# Fitting an antibody to the charged surface of a Cnu protein

Covering a protein surface takes water away from it. Hydrophobic side chains benefit, but charged and polar groups need new partners to make up the loss. Our target, a Cnu family protein from Enterobacteriaceae, presents a mostly helical site where all three kinds sit side by side.

The target sequence: MTALDYLMKFRKISSSESLEKLFDHLNYTLTDNNELMNMYRAADHRRAELVSGGRLFDLGCVPKSVWRYVL

The starting antibody Fv: VH: QVQLQQSGPELVKPGVSVKISCKASGYDLTLLHMYWVKQRPGQGLEWIGWINLRADETKYNEKFKGKATLTADTSSSTASMQLSSLTSEDSAVYFCARGVYFYIDYWGQGTSVTVSS VL: DIVLTQSPASLAVSLGQRATISCRASESLIKLSLNVLNWYQQKPGQPPKLLIYRASTLQSGIPARFSGSGSRTDFTLTINPVEADDVATYYCQQMKSEPFTFGSGTKLEIK

Computed backbone of the complex, before any changes:
């Protein structure tokens, strides 16, 4: 799955609690490094959207000023 | 198979600097925070700072500003910490560690730094 | 800075018994509706090892005899039953706000 595919999965979720539960499930069930990296990129992107009041950004277009609020 | 391989132990004199390297494999170094942690013999753990290349940011615990400098080289997948103007207080084991949002899930093996007078 | 106070500083437990380790935070560790408190095990000469994250979630590969509980300021790590391999120092850690801080540690021994 691509980073966009994972992002679409995460976008079905509107709370940080539910996002992190899905992230944990994927983090401990995926074994392929490329899948993990795509999933990580999507999860960080979705975290950035949630800290921005749920505003959506195109993949790769999250402003640098938003990234500093995502660990 | 995430791995963090740190450089070997350092025995140095007071007043010099040392650079500890941390080579990451099994993931893209630019996507996650790299944390640095100090542990003095028989003592607890202290957060030094982190580097995040996607955000182009580095943050330091105030206690380590001016002491530690965090860098990374994406072409070699290596994060580094330089410790400057070493004193006996800097003798410790130093860890690099990967941050996965809200927790640290992989740690390097540690690098022992001994500052002898 | 958020201070994490662990108790006890050391603990001796018989094999097969329950060990309970406390961590109290100087302020609430709630961030984004999550308790951002983690537990690590460290054996001599080794790096810390993640046991529990976000107060109660067991890390992959960690035995189910480890569990975490609590919320806001009061957190507990429970080991039940204690095995010989559990001889180590245990640290709580918060990642709610910088500087990220650790508890002073609890040394577990077998009596």
């Amino acid at each position: 799955m691509t980073a966009l595919d994972y992002l679409m999965k995460f976008r079905k979720i509107s709370s940080s609690e539910s996002l992190e539960k899905l992230f944990d499930h994927l983090n401990y069930t995926l074994t392929d490094n490329n899948e993990l990296m795509n999933m990580y990129r999507a999860a960080d992107h979705r975290r950035a959207e949630l800290v921005s009041g749920g505003r959506l950004f195109d993949l790769g277009c999250v402003p640098k000023s938003v990234w500093r609020y995502v660990l | 198979q995430v791995q963090l391989q740190q450089s070997g132990p350092e025995l140095v004199k007071p007043g010099v600097s040392v650079k500890i390297s941390c080579k990451a494999s099994g993931y893209d170094l630019t996507l996650l925070h790299m944390y640095w942690v100090k542990q003095r013999p028989g003592q607890g753990l202290e957060w030094i700072g982190w580097i995040n290349l996607r955000a182009d940011e580095t943050k330091y615990n105030e206690k380590f500003k001016g002491k530690a400098t965090l860098t990374a080289d994406t072409s070699s997948s290596t994060a580094s910490m330089q410790l400057s103007s070493l004193t006996s207080e800097d003798s410790a084991v130093y860890f690099c560690a990967r941050g996965v949002y809200f927790y640290i899930d992989y740690w390097g093996q540690g690098t022992s730094v001994t500052v002898s007078s | 800075d958020i201070v994490l106070t662990q108790s006890p500083a050391s603990l001796a437990v018989s094999l097969g018994q329950r060990a309970t380790i406390s961590c109290r935070a100087s302020e609430s560790l709630i961030k984004l509706s999550l308790n951002v408190l983690n537990w690590y095990q460290q054996k001599p000469g080794q790096p810390p090892k993640l046991l529990i994250y976000r107060a109660s979630t067991l890390q992959s590969g960690i035995p189910a005899r480890f569990s975490g509980s609590g919320s806001r300021t009061d957190f507990t790590l429970t080991i039940n039953p204690v095995e010989a391999d559990d001889v180590a120092t245990y640290y709580c850690q918060q990642m709610k706000s910088e500087p990220f801080t650790f508890g002073s540690g609890t040394k577990l021994e077998i009596k």

Every structure here is predicted, and every binding outcome is computed rather than measured. HC and LC mark the antibody's heavy and light chains, each numbered sequentially. Each mutant is built on and compared with the template, the best design so far.

## 1. HC 31 and 33

With L to N at position 31 and H to L at position 33, both in CDR-H1, the mutant should bind less tightly than the template. HC L31 had rested on target M37, while HC H33 touched target L71 and hydrogen-bonded to its backbone. Asparagine is less hydrophobic, and leucine's side chain cannot make that bond. Either could matter, but the mutant's pose is too uncertain to tell.

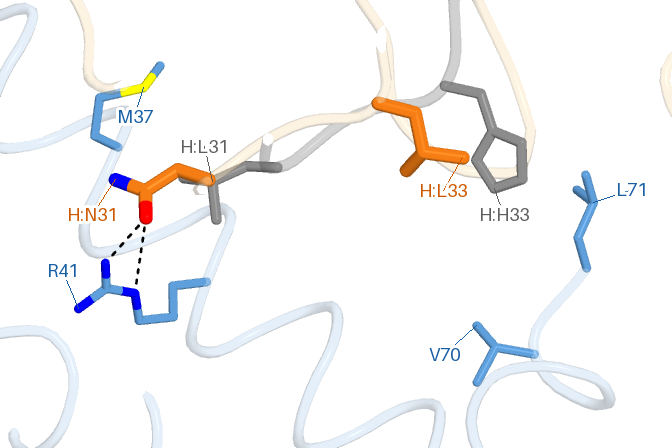
HC L to N at position 31 and H to L at position 33 near target M37, R41, V70 and L71, with old side chains gray, new ones orange and the target blue. Each close-up shows one of several predicted models, with close polar atoms joined by dashes; the text counts only contacts that most of the models share.

## 2. HC 102

Next comes F to R at position 102, in CDR-H3. Predicted affinity improves greatly. Phenylalanine only packed against L71, the target's last residue, whereas arginine hydrogen-bonds to its backbone. A long, positive donor plausibly suits the exposed oxygens at a chain's end. This mutant becomes the template.

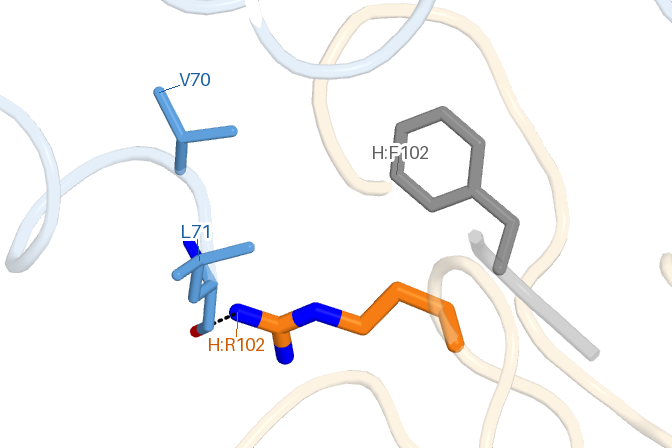
HC F to R at position 102, beside target V70 and L71.

## 3. HC 103, LC 31 and 57

For HC Y to R at position 103, LC K to R at position 31 and LC T to K at position 57, the predicted outcome is a loss. HC R103 still lies against target F23 but lacks tyrosine's hydrogen bond to target N27, and LC K57 only grazes target D24, where threonine packed. A new bond from LC R31 to the target's Y69 backbone apparently cannot compensate.

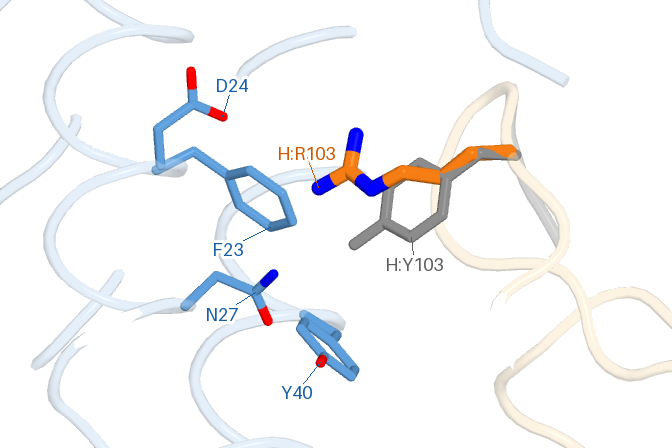
HC Y to R at position 103, with target F23, D24, N27 and Y40.

## 4. HC 54 and 101, LC 53

This mutant combines HC R to L at position 54, HC Y to S at position 101 and LC Y to K at position 53. Its predicted binding outlook is strongly negative. In CDR-H2, HC 54 loses its salt bridge to target D44 and its packing on W67. HC S101 hydrogen-bonds to target R47 but gives up the ring's packing on R47 and V70. In the framework, LC K53 trades hydrogen bonds to target D24 and N27 for a D24 salt bridge. HC R102 also loses its bond to target L71, so the blame is hard to place.

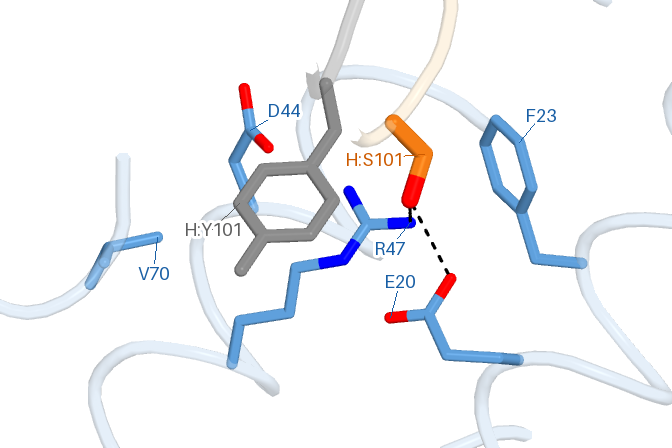
HC Y to S at position 101, with target E20, F23, D44, R47 and V70.

## 5. HC 54 and 55, LC 34

With HC R to K at position 54, HC A to S at position 55 and LC L to F at position 34, the mutant should bind far less tightly. Lysine keeps the charge yet loses target D44 and W67, suggesting that arginine's reach and flat guanidinium matter. HC S55 loses alanine's faint contacts, while LC F34 keeps target E20 and adds S16.

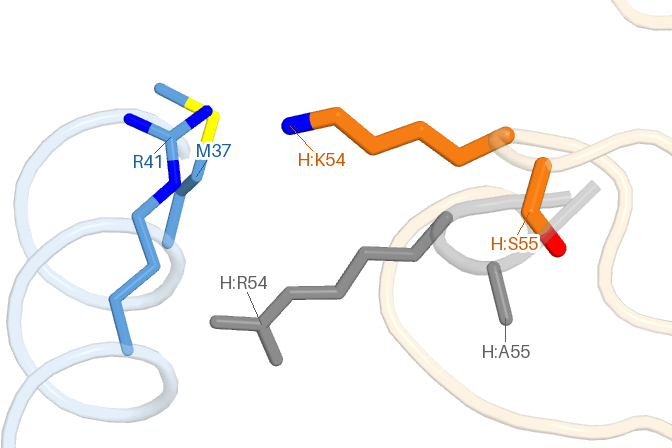
HC R to K at position 54 and A to S at position 55 near target M37 and R41, with the old binder laid onto the new pose.

## 6. HC 54 and 101

Here HC takes R to Y at position 54 and Y to F at position 101. Predicted affinity worsens. HC F101 packs on target R47 and V70 as tyrosine did. HC Y54 retains target W67 but cannot form the D44 salt bridge, making it the likelier culprit.

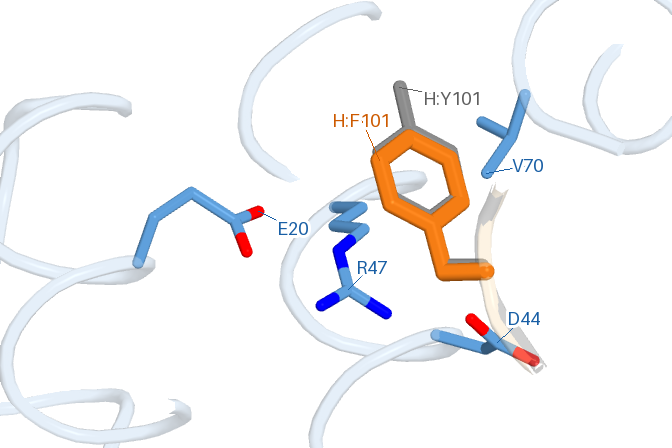
HC Y to F at position 101, with target E20, D44, R47 and V70.

## 7. LC 32 and 59

For L to D at position 32 in CDR-L1 and Q to K at position 59 in CDR-L2, the predicted outcome is a gain. Both positions only skim the target before and after, near S16 and N27 respectively, so their own contacts explain little. Elsewhere, HC Y101 picks up target E20 and L71, and HC R102 now bonds to L71 backbone to backbone. Both substitutions join the template.

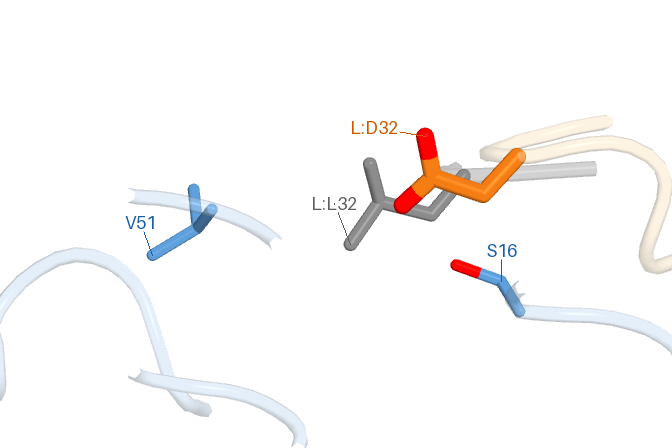
LC L to D at position 32, near target S16 and V51.

## 8. HC 102, LC 34

Pairing HC R to S at position 102 with LC L to M at position 34 gives a strongly negative binding forecast. LC M34 sits on target E20 just as leucine did. HC S102, however, loses both the hydrogen bond and the packing with target L71, probably because serine is too short to hold the loop there.

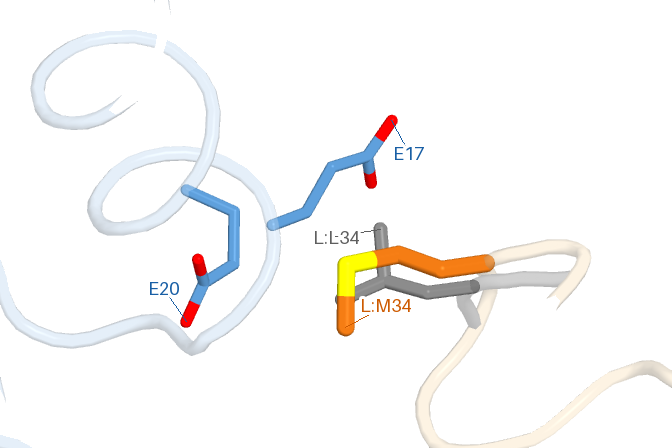
LC L to M at position 34, beside target E17 and E20.

## 9. HC 28 and 54

With HC D to R at position 28 and HC R to P at position 54, binding should be much weaker. HC R28 reaches target N33, but proline keeps neither target D44 nor W67 and may also constrain its loop. The antibody shifts, pulling HC Y27 and L32 off target M37.

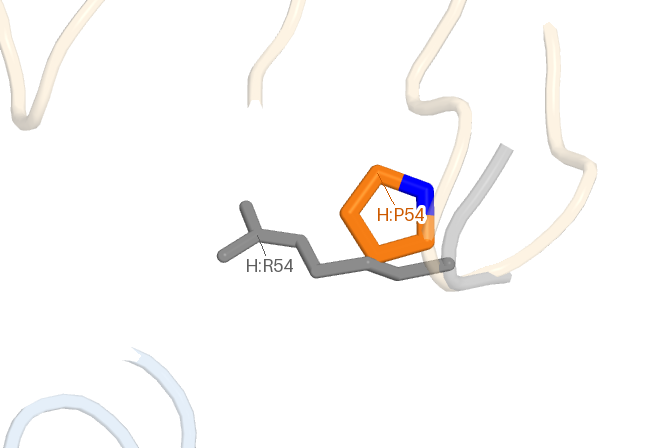
HC R to P at position 54, with the old binder laid onto the new pose and no target residue close enough to draw.

## 10. HC 101, LC 59

Now come HC Y to M at position 101 and LC K to T at position 59. Predicted affinity falls sharply. Tyrosine spanned target E20, R47, V70 and L71, while methionine keeps only R47 and L71. LC 59 stays at the fringe, so the likelier cause is a flexible chain filling in poorly for a broad ring.

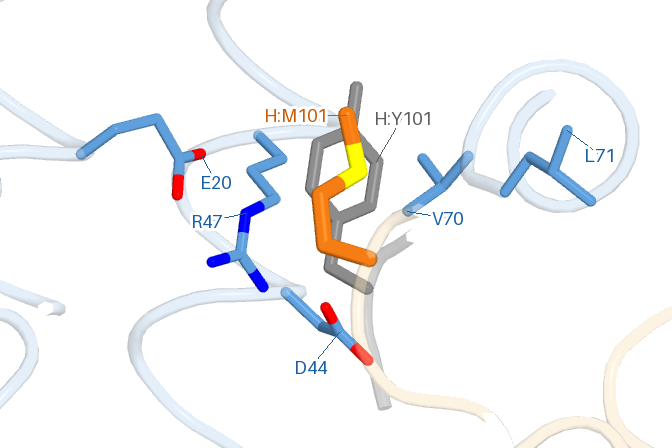
HC Y to M at position 101, with target E20, D44, R47, V70 and L71.

## 11. HC 57 and 101, LC 97

For HC E to D at position 57, HC Y to F at position 101 and LC S to D at position 97, the predicted outcome is a gain. Glutamate only brushed target R68, but the shorter aspartate packs against it and forms a salt bridge, a plausible source of the improvement. HC F101 keeps all of tyrosine's partners, so the hydroxyl looks dispensable. LC 97 has no lasting contact either way. All three substitutions enter the template.

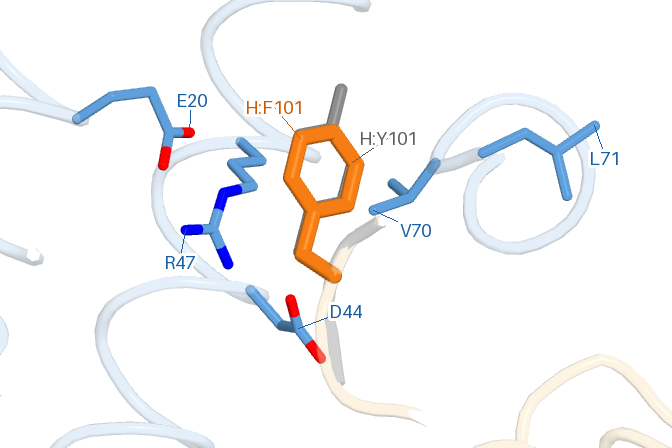
HC Y to F at position 101, with target E20, D44, R47, V70 and L71.

## 12. HC 101, LC 54

With HC F to L at position 101 and LC R to Y at position 54, the predicted outlook is strongly negative. HC L101 holds only target E20, letting go of R47, V70 and L71. In CDR-L2, LC Y54 exchanges salt bridges to target E20 and D24 for packing on E17. The pose shifts and CDR-H1 leaves target M37. Either substitution could be responsible.

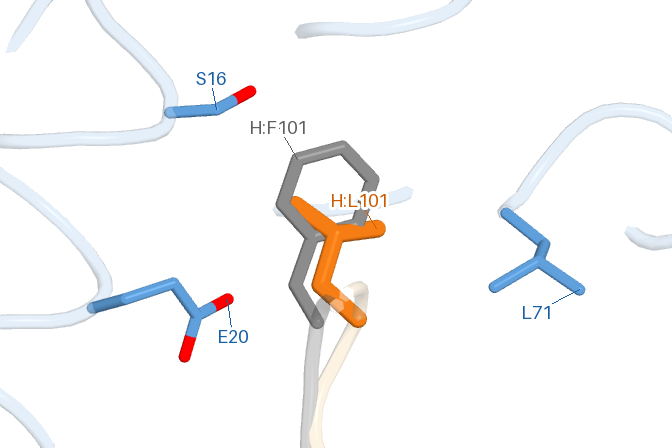
HC F to L at position 101 near target S16, E20 and L71, with the old binder laid onto the new pose.

## 13. HC 57, LC 32

With HC D to E at position 57 and LC D to Q at position 32, the mutant should bind less tightly. Restoring glutamate loses the salt bridge to target R68 despite the identical charge, which suggests that length matters here. LC 32 remains marginal, but HC R102 also loses its hold on target L71.

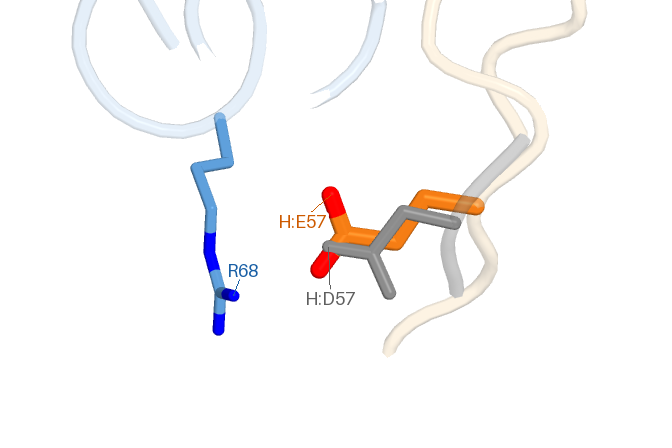
HC D to E at position 57, beside target R68.

## 14. HC 102, LC 31

This mutant carries HC R to Y at position 102 and LC K to Y at position 31. Predicted affinity drops steeply. HC R102 had bonded to target L71, which LC K31 just grazed. The mutant has no reliable pose to inspect, though the result fits the earlier preference for arginine over a ring at HC 102.

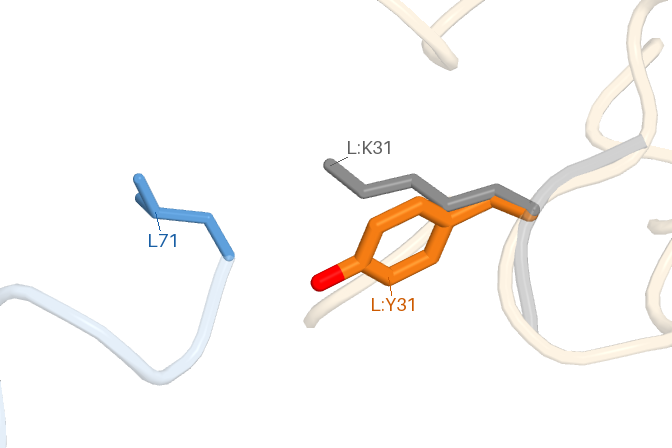
LC K to Y at position 31 near target L71, with the mutant laid onto the template's pose.

## 15. HC 100

For V to D at position 100, in CDR-H3, the predicted outcome is a large loss. Valine nestled against target F23 and Y40, while the mutant cannot be placed with confidence. A carboxylate among those rings would probably shed water without gaining a good partner.

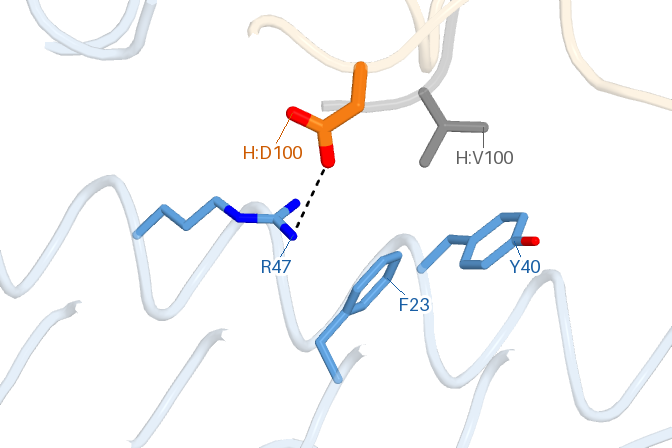
HC V to D at position 100, with target F23, Y40 and R47.

## 16. LC 54

For LC R to N at position 54, the binding outlook is likely neutral. Asparagine gives up the salt bridges to target E20 and D24 and finds no replacement. Perhaps those pairs earn little more than they cost in lost hydration. The template stays as it is.

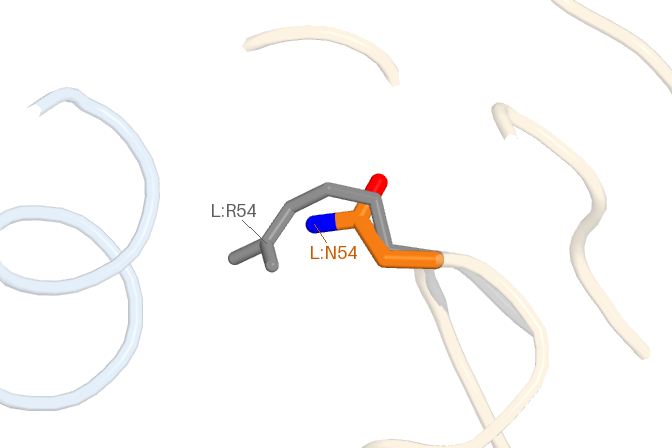
LC R to N at position 54, with the old binder laid onto the new pose and no target residue close enough to draw.

## 17. HC 57, LC 34 and 54

With HC D to A at position 57, LC L to G at position 34 and LC R to W at position 54, the mutant should bind less tightly. HC A57 loses target R68, and LC G34 no longer packs on target E20. LC W54 swaps its salt bridges for packing on target S16 and E17. As with tyrosine there, the pose shifts away from target M37, so bulk may be a problem, though neither ring is tested alone.

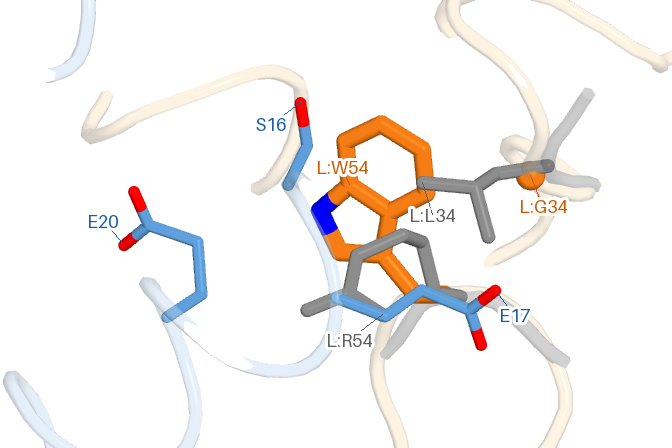
LC R to W at position 54 and L to G at position 34 near target S16, E17 and E20, with the old binder laid onto the new pose.

## The resulting design

Mutant 11 is the best overall: VH: QVQLQQSGPELVKPGVSVKISCKASGYDLTLLHMYWVKQRPGQGLEWIGWINLRADDTKYNEKFKGKATLTADTSSSTASMQLSSLTSEDSAVYFCARGVFRYIDYWGQGTSVTVSS VL: DIVLTQSPASLAVSLGQRATISCRASESLIKDSLNVLNWYQQKPGQPPKLLIYRASTLKSGIPARFSGSGSRTDFTLTINPVEADDVATYYCQQMKDEPFTFGSGTKLEIK

It carries HC D57, F101 and R102 with LC D32, K59 and D97. Its interface is confidently modelled, and it is predicted to bind far better than the starting antibody.

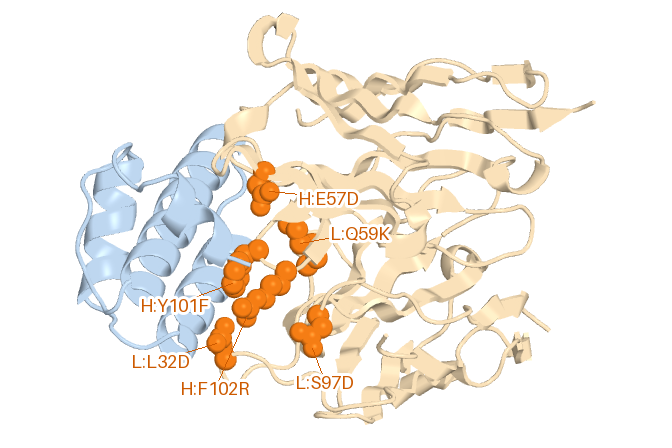
The final complex, with the target pale blue, the binder pale orange and side chains that differ from the start as orange spheres.

## What this target wants

The predictions favor an interface centered on CDR-H3. The clearest preferences, each tested alone, are arginine over phenylalanine at HC 102, against target L71, and valine over aspartate at HC 100, against target F23 and Y40. Between them, HC 101 does best with an aromatic ring spanning target E20, R47, V70 and L71.

The remaining preferences are inferred from combined substitutions. In CDR-H2, the predictions favor arginine at HC 54 for target D44 and W67, and aspartate at HC 57 for target R68. They also support keeping hydrophobic CDR-H1 residues on target M37, and tyrosines at HC 103 and LC 53 to hydrogen-bond with target N27.

Avoid burying an acid at HC 100, dropping the ring at HC 101 or shortening HC 102, and be wary of large rings at LC 54. Nor is charge alone a safe guide: same-charge swaps lose the salt bridges at HC 54 and 57, while those at LC 54 can go with little predicted cost.